# Designing a minibinder against a phage tail assembly chaperone

The target is the phage XkdN-like tail assembly chaperone protein (TAC) from Clostridium.

Target sequence: MARVYDIISRLENGNQKPVIKLDAEHEFKINNSKAAAFKIMALADDENVKEDERLEKIIKVGLGEEAFKYIESLKLSMPNYTLVINTIMAAIGDVELEEIEKEAKKERKNPRK

Starting binder: SSSENAFKLYIRITLLIALELAAVKLAEALGFSEEEIEEIRERYRAKIREAIRRLREAEEEAQ

Computed backbone of the complex, before any changes:
């Protein structure tokens, strides 16, 4: 007799879909699906993609075309552009944005072996 | 220019760190073994080491 592992409540307890709020009038759902995560991991490994193009594709996968067009219109500084990318990654990894920032700073200062 | 290349490498290192954290969290949620998770960490760590090496080279050329 096969066991039944009822995981539906655990899946639904994953809560609301995460959002990024760019300003009072613009907020977008973040696509944290397994498919989006794998696409973004593949983009990170793709040696045929220029870095600027990679970052744009990550935004499109994570936030969609409408969000991408709005973000492009904002002409963000590179630090603020990086903040957008890290927010998408935090949502996909279910980690705090602060943790990503902390780990990246730590790694640049004292690279792991 | 070397300064622009250094900045792009800076962003790439941060991206790889974020991806490592995400990949490990996903693997833990899927019940991967400690050995499988360490393989994931090592794959990202190797890419991060290479990106840091290239960053140091770009910074030296800018001086």
């Amino acid at each position: 007799m096969a066991r039944v592992y009822d995981i539906i409540s655990r899946l639904e307890n994953g809560n609301q879909k995460p959002v990024i709020k760019l300003d009072a009038e613009h907020e977008f759902k973040i696509n944290n699906s397994k498919a989006a995560a794998f696409k973004i991991m593949a983009l990170a490994d793709d040696e045929n993609v220029k870095e600027d193009e990679r970052l744009e594709k990550i935004i499109k996968v994570g936030l969609g075309e409408e969000a991408f067009k709005y973000i492009e219109s904002l002409k963000l500084s590179m630090p603020n552009y990086t903040l957008v990318i890290n927010t998408i990654m935090a949502a996909i990894g279910d980690v705090e944005l602060e943790e990503i920032e902390k780990e990246a700073k730590k790694e640049r200062k004292n690279p792991r072996k | 220019s070397s300064s622009e290349n250094a900045f792009k490498l800076y962003i790439r290192i941060t991206l790889l760190i974020a991806l490592e954290l995400a990949a490990v969290k996903l693997a833990e949620a899927l019940g991967f073994s400690e050995e499988e998770i360490e393989e994931i960490r090592e794959r990202y760590r190797a890419k991060i080491r290479e990106a840091i090496r290239r960053l140091r080279e770009a910074e030296e050329e800018a001086q």

All structures and binding effects here are model predictions, and experiments might show otherwise.

## Helix 1 and its neighbors

The first variant changes leucine 15 to isoleucine in the binder's helix 1 and isoleucine 48 to valine in helix 2. The old residues rest against target Ile58 and Glu107, respectively. The pair is predicted to boost binding and becomes the running best. Ile15 meets target Leu55 and Ile85, while Val48 keeps the Glu107 contact. The branched Ile15 may fit this hydrophobic patch better, though neither change is tested alone.

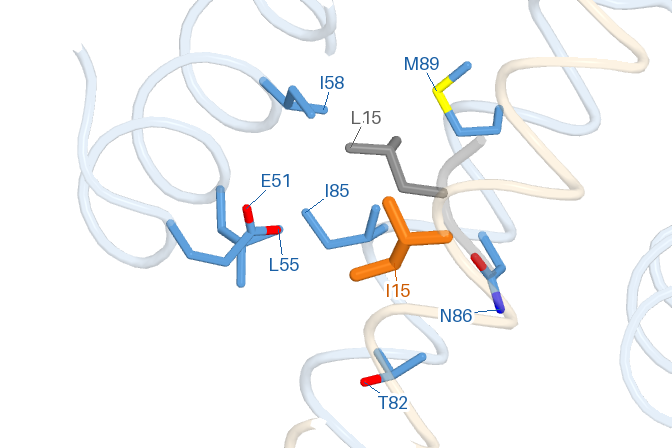
Leucine 15 to isoleucine near target Leu55, Ile58 and Ile85, with the old side chain gray, the new one orange and target residues blue. Each close-up shows one of several predicted models, with close polar atoms joined by dashes; the discussion ignores those that don't recur across predictions.

Next come isoleucine 17 to glutamate and leucine 19 to methionine. Ile17 lies along target Glu103, Ala104 and Glu107, and Leu19 touches target Met89. Predicted binding is much weaker, with no reliable placement of the binder. Repulsion between Glu17 and the target's glutamates is a plausible cause.

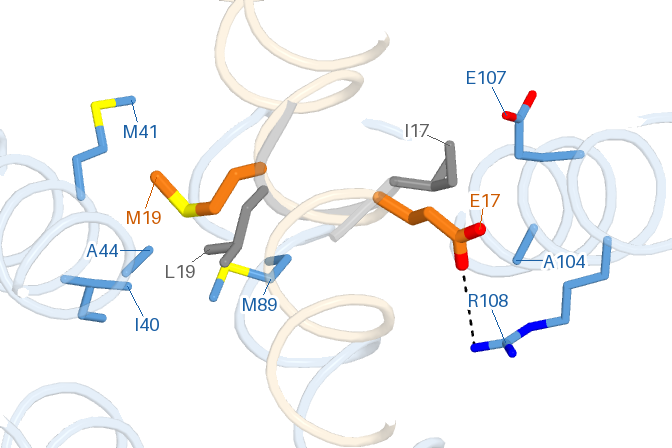
Isoleucine 17 to glutamate and leucine 19 to methionine, with target Met89, Ala104 and Glu107.

Leucine 19 to methionine returns, now with arginine 12 to glutamate. Arg12 forms a salt bridge with target Glu51 but sits near the positive target Arg54. The variant ranks about level, and the running best stays. Met19 adds target Met41 and Ala44 to the Met89 contact, while Glu12 faces Glu51's like charge. The effects may cancel, but methionine seems tolerable, casting further suspicion on Glu17.

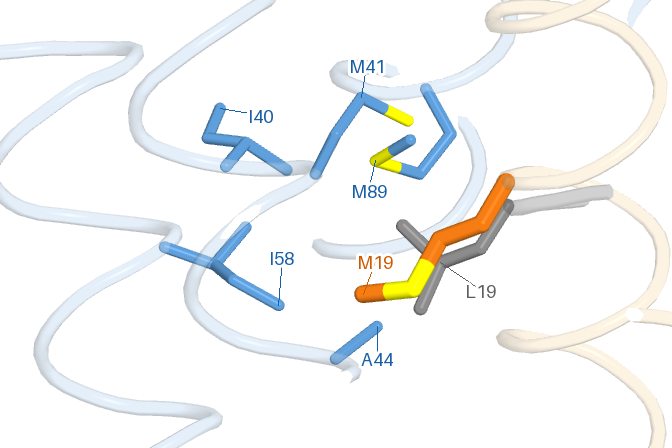
Leucine 19 to methionine beside target Met41, Ala44 and Met89.

Another variant combines isoleucine 11 to valine with glutamate 20 to phenylalanine. Ile11 grazes target Thr82, and Glu20 forms a salt bridge with target Arg112. It ranks far lower, and its bound position is uncertain. Phenylalanine cannot keep the salt bridge, although the smaller valine may also contribute.

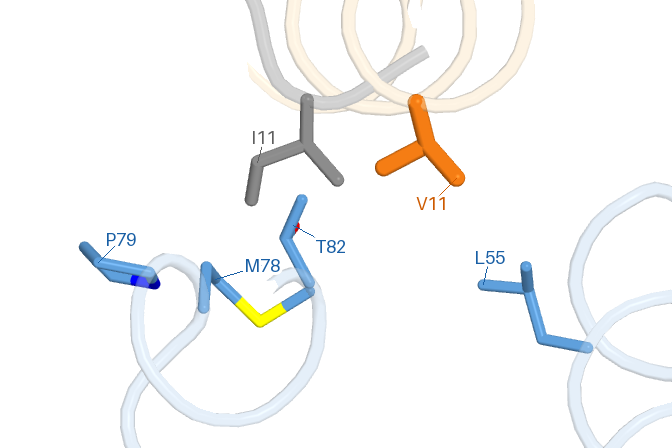
Isoleucine 11 to valine near target Leu55, Met78 and Thr82.

## Helix 2 and the target's loops

Binder Arg49, in helix 2, leans against Lys113 at the target's C-terminus. Changing arginine 49 to aspartate is expected to reduce affinity, and no dependable complex emerges. Aspartate may be too short to reach this tail, or repelled by its terminal carboxylate.

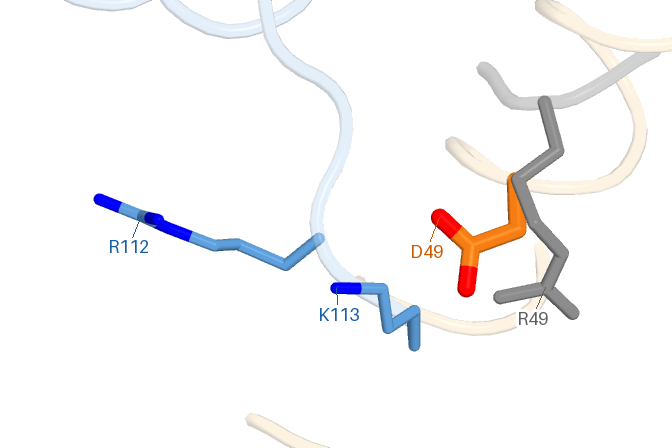
Arginine 49 to aspartate beside target Arg112 and Lys113.

Lysine 25 to leucine is paired with arginine 49 to lysine, at that same Lys113 contact. Lys25, in helix 1, makes a salt bridge and a backbone hydrogen bond with target Asp94, a loop residue. The pair comes out behind in the prediction. Leu25 touches only target Gly93, and Lys49 just brushes Arg112 and Lys113. Losing the polar links to Asp94 could explain this, as could the looser tail contact.

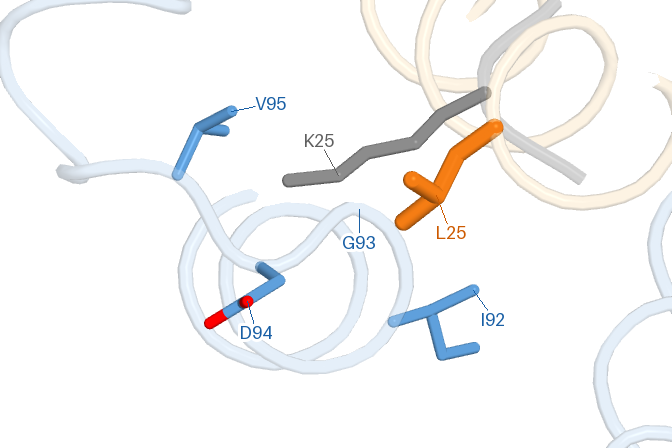
Lysine 25 to leucine beside target Gly93 and Asp94.

The next changes are arginine 49 to proline and isoleucine 52 to tyrosine. Arg49 adjoins target Lys113, while Ile52 sits against target Glu107 and Pro111. Predicted binding is far weaker, and the binder cannot be placed with confidence. Proline lacks a backbone NH and may disrupt helix 2, while tyrosine may crowd its site.

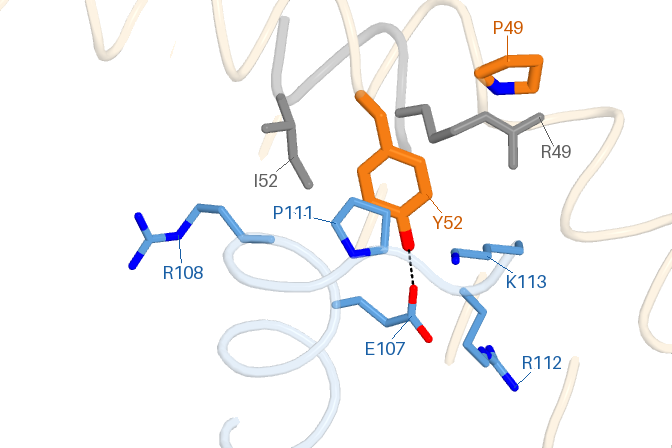
Arginine 49 to proline and isoleucine 52 to tyrosine, with target Glu107, Pro111 and Lys113.

## The middle of helix 1

Binder Thr14 touches target Ala104. Changing threonine 14 to asparagine is expected to enhance affinity, and this variant becomes the running best. Asn14 hydrogen-bonds to target Asn86 and Arg108. Its amide can both donate and accept hydrogen bonds, which probably suits this polar spot among hydrophobic contacts.

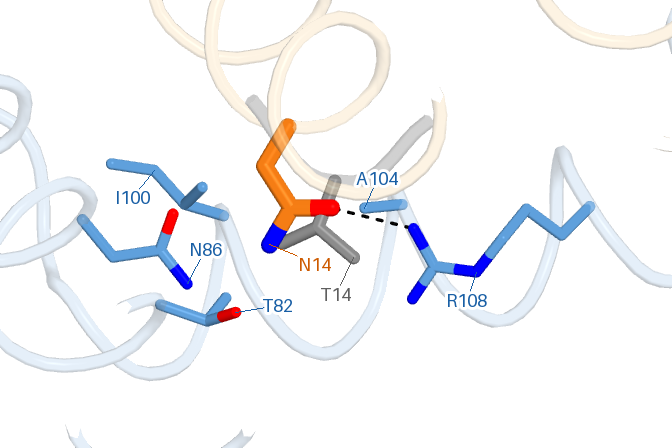
Threonine 14 to asparagine among target Asn86, Ala104 and Arg108.

Tyrosine 10 to proline is tried with alanine 18 to glycine. Tyr10 lies against target Arg108 and hydrogen-bonds to it, and Ala18 nestles against target Met89 and Ile100. The combination is predicted to diminish binding sharply. Pro10 still touches Arg108 without the hydrogen bond, and Gly18 makes only faint contact. Both new residues also tend to destabilize helices, so either could be responsible.

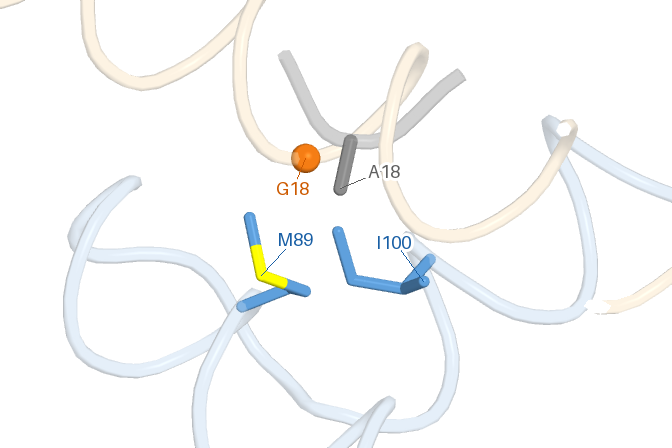
Alanine 18 to glycine beside target Met89 and Ile100.

Changing glutamate 20 to lysine reverses the charge of the binder's partner for target Arg112. The variant ranks much lower. Lys20 forms salt bridges with target Glu103 and Glu107 instead, while binder Lys8 loses contact with target Glu51 and Asp52. New ion pairs apparently cannot replace the particular link to Arg112.

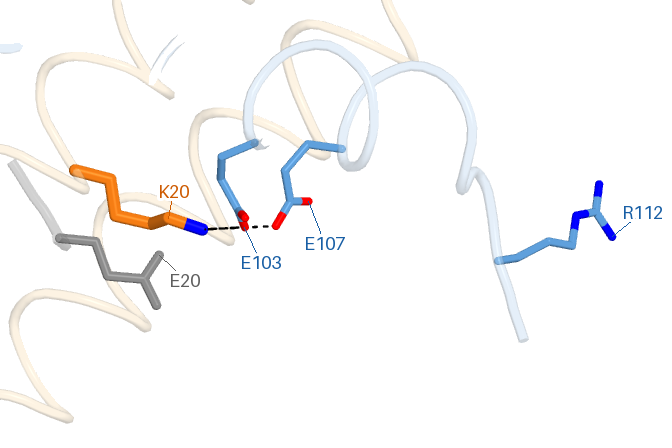
Glutamate 20 to lysine among target Glu103, Glu107 and Arg112.

Glutamate 20 to aspartate comes with arginine 49 to lysine. Glu20 pairs with target Arg112, while Arg49 now only skims Arg112 and Lys113. Although both charges are preserved, the variant falls far behind in the prediction, with no trustworthy bound arrangement. Aspartate may be too short for the salt bridge, but Lys49 could share the cost.

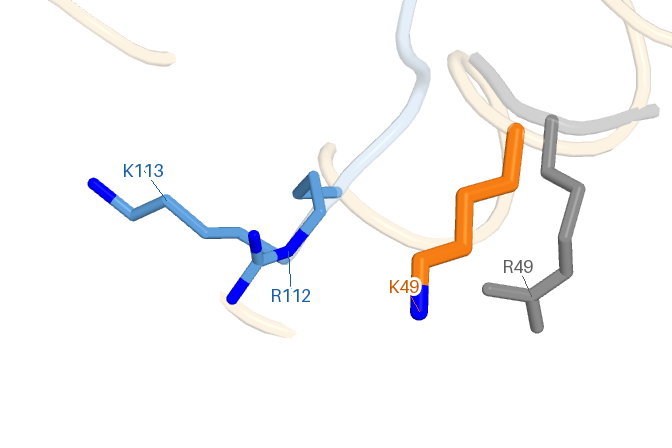
Arginine 49 to lysine near target Arg112 and Lys113.

## The start of helix 1

Binder Phe7 rests against target Met78 and Tyr81. With phenylalanine 7 to arginine, predicted binding is much weaker. Arg7 hardly reaches Met78, and binder Ile11 loses contact with target Ile85. A flexible, charged side chain seems a poor substitute for the ring on this hydrophobic surface.

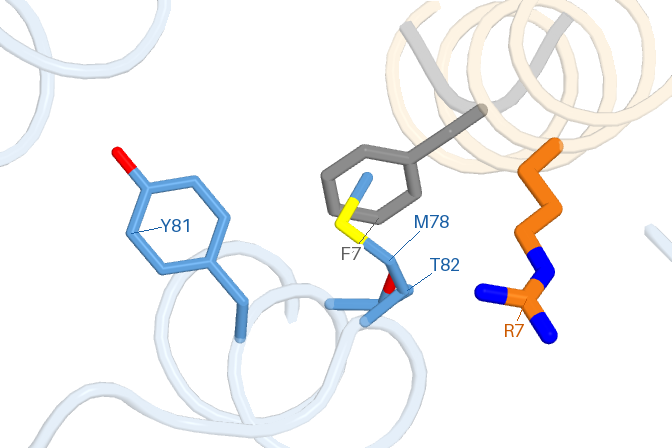
Phenylalanine 7 to arginine near target Met78 and Tyr81.

Phenylalanine 7 to tyrosine, at the same patch, is combined with arginine 12 to glutamate. Arg12 pairs with target Glu51 and hydrogen-bonds to the backbone of target Ala44. This variant ranks lower. Tyr7 touches target Met78 and Pro79 and hydrogen-bonds to Met78's backbone, but Glu12 gives up both of arginine's polar links. Since Glu12 appeared earlier in a neutral pair, the cause remains unclear.

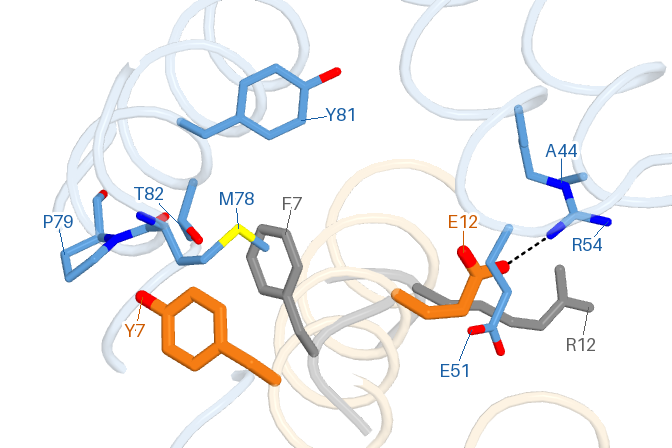
Phenylalanine 7 to tyrosine and arginine 12 to glutamate, with target Ala44, Glu51, Met78 and Pro79.

## Contacts along both helices

In helix 2, binder Ile52 meets target Glu107 and Pro111. Changing isoleucine 52 to methionine comes out ahead in the prediction and is carried forward. Met52 also reaches target Arg108, which gains a salt bridge with binder Glu59 but loses its hydrogen bonds to Tyr10 and Asn14. The longer, flexible side chain may follow this surface more closely.

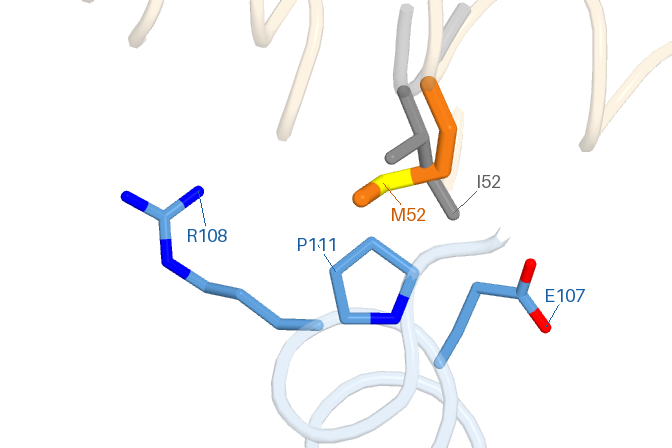
Isoleucine 52 to methionine beside target Glu107, Arg108 and Pro111.

Arginine 12 to histidine is joined by leucine 55 to tyrosine in helix 2. Binder Arg12 bonds to target Ala44 and Glu51 while pressing against target Arg54, and binder Leu55 scarcely touches target Arg108. Predicted binding is stronger, giving a new running best. His12 loses the salt bridge but keeps the Ala44 and Arg54 contacts, and Tyr55 lies against Arg108 and hydrogen-bonds to it. Reduced repulsion at position 12, the new Arg108 contact, or both may be responsible.

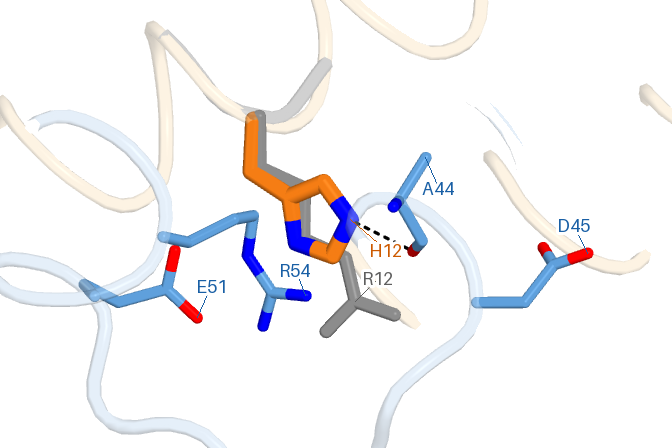
Arginine 12 to histidine among target Ala44, Glu51 and Arg54.

Back in helix 1, alanine 18 to glutamine accompanies lysine 25 to asparagine. Ala18 fits against target Met89 and Ile100, and Lys25 pairs with target Asp94. The changes are expected to reduce affinity greatly, and the binder's position becomes uncertain. Glutamine may be too large and polar for its site, and asparagine cannot form the salt bridge.

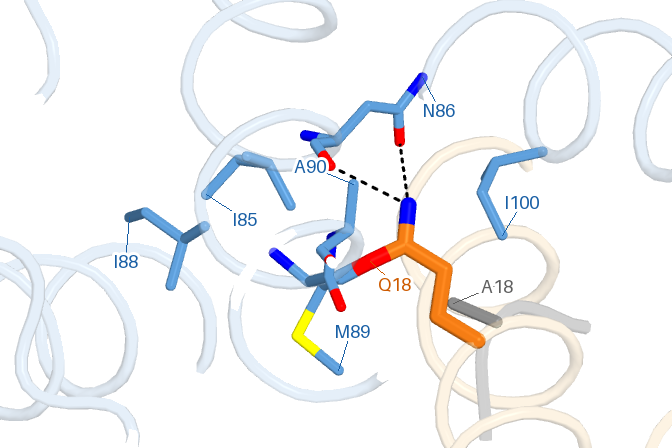
Alanine 18 to glutamine near target Met89 and Ile100.

Glutamate 4 to proline is paired with glutamate 20 to glutamine. Glu4 lightly touches target Met78, and Glu20 holds target Arg112. The pair is predicted to diminish binding. Pro4 keeps the faint contact, but Gln20 finds no lasting partner, and binder Arg45 and Arg49 lose contacts with the target's tail. The missing charge is the likelier cause, though it is not isolated here.

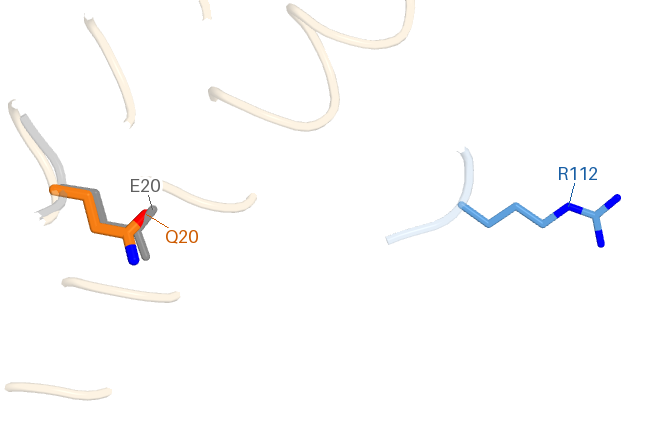
Glutamate 20 to glutamine beside target Arg112.

## The complete interface

The best design overall carries Ile15, Val48, Asn14, Met52, His12 and Tyr55, and it ranks far higher than the start.

Final binder: SSSENAFKLYIHINILIALELAAVKLAEALGFSEEEIEEIRERYRAKVREAMRRYREAEEEAQ

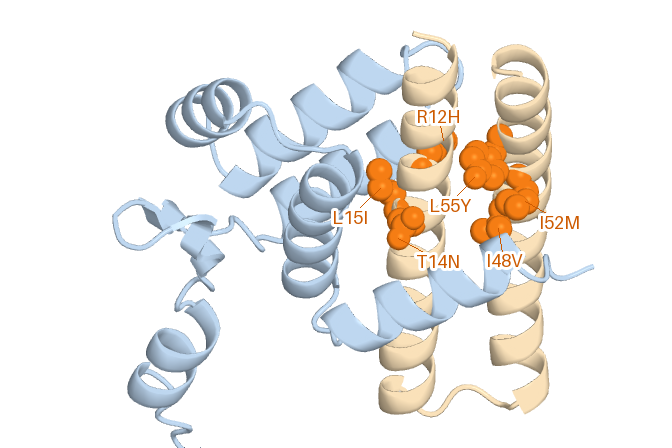
The final complex, with the target pale blue, the binder pale orange and side chains that differ from the start as orange spheres.

The predictions favor a largely hydrophobic face on helix 1. It places phenylalanine at 7 against target Met78, aliphatic residues at 11 and 15 against Ile85, a small alanine at 18 against Met89 and Ile100, and isoleucine at 17 by Ala104. Within that face, they favor asparagine at 14, hydrogen-bonded to target Asn86.

Around the edges, they favor glutamate at 20 for target Arg112, lysine at 25 for Asp94, and arginine at 49 for Lys113. Helix 2 does well with methionine at 52 by target Pro111. Histidine at 12 by target Arg54 and tyrosine at 55 by Arg108 are supported as a pair.

The predictions argue against arginine at 7 and against replacing Glu20 or Arg49, since every variant that does so ranks lower. With less certainty, because these changes come in pairs, they also discourage acid at 17, glycine or glutamine at 18, an uncharged residue at 25, and proline within either helix.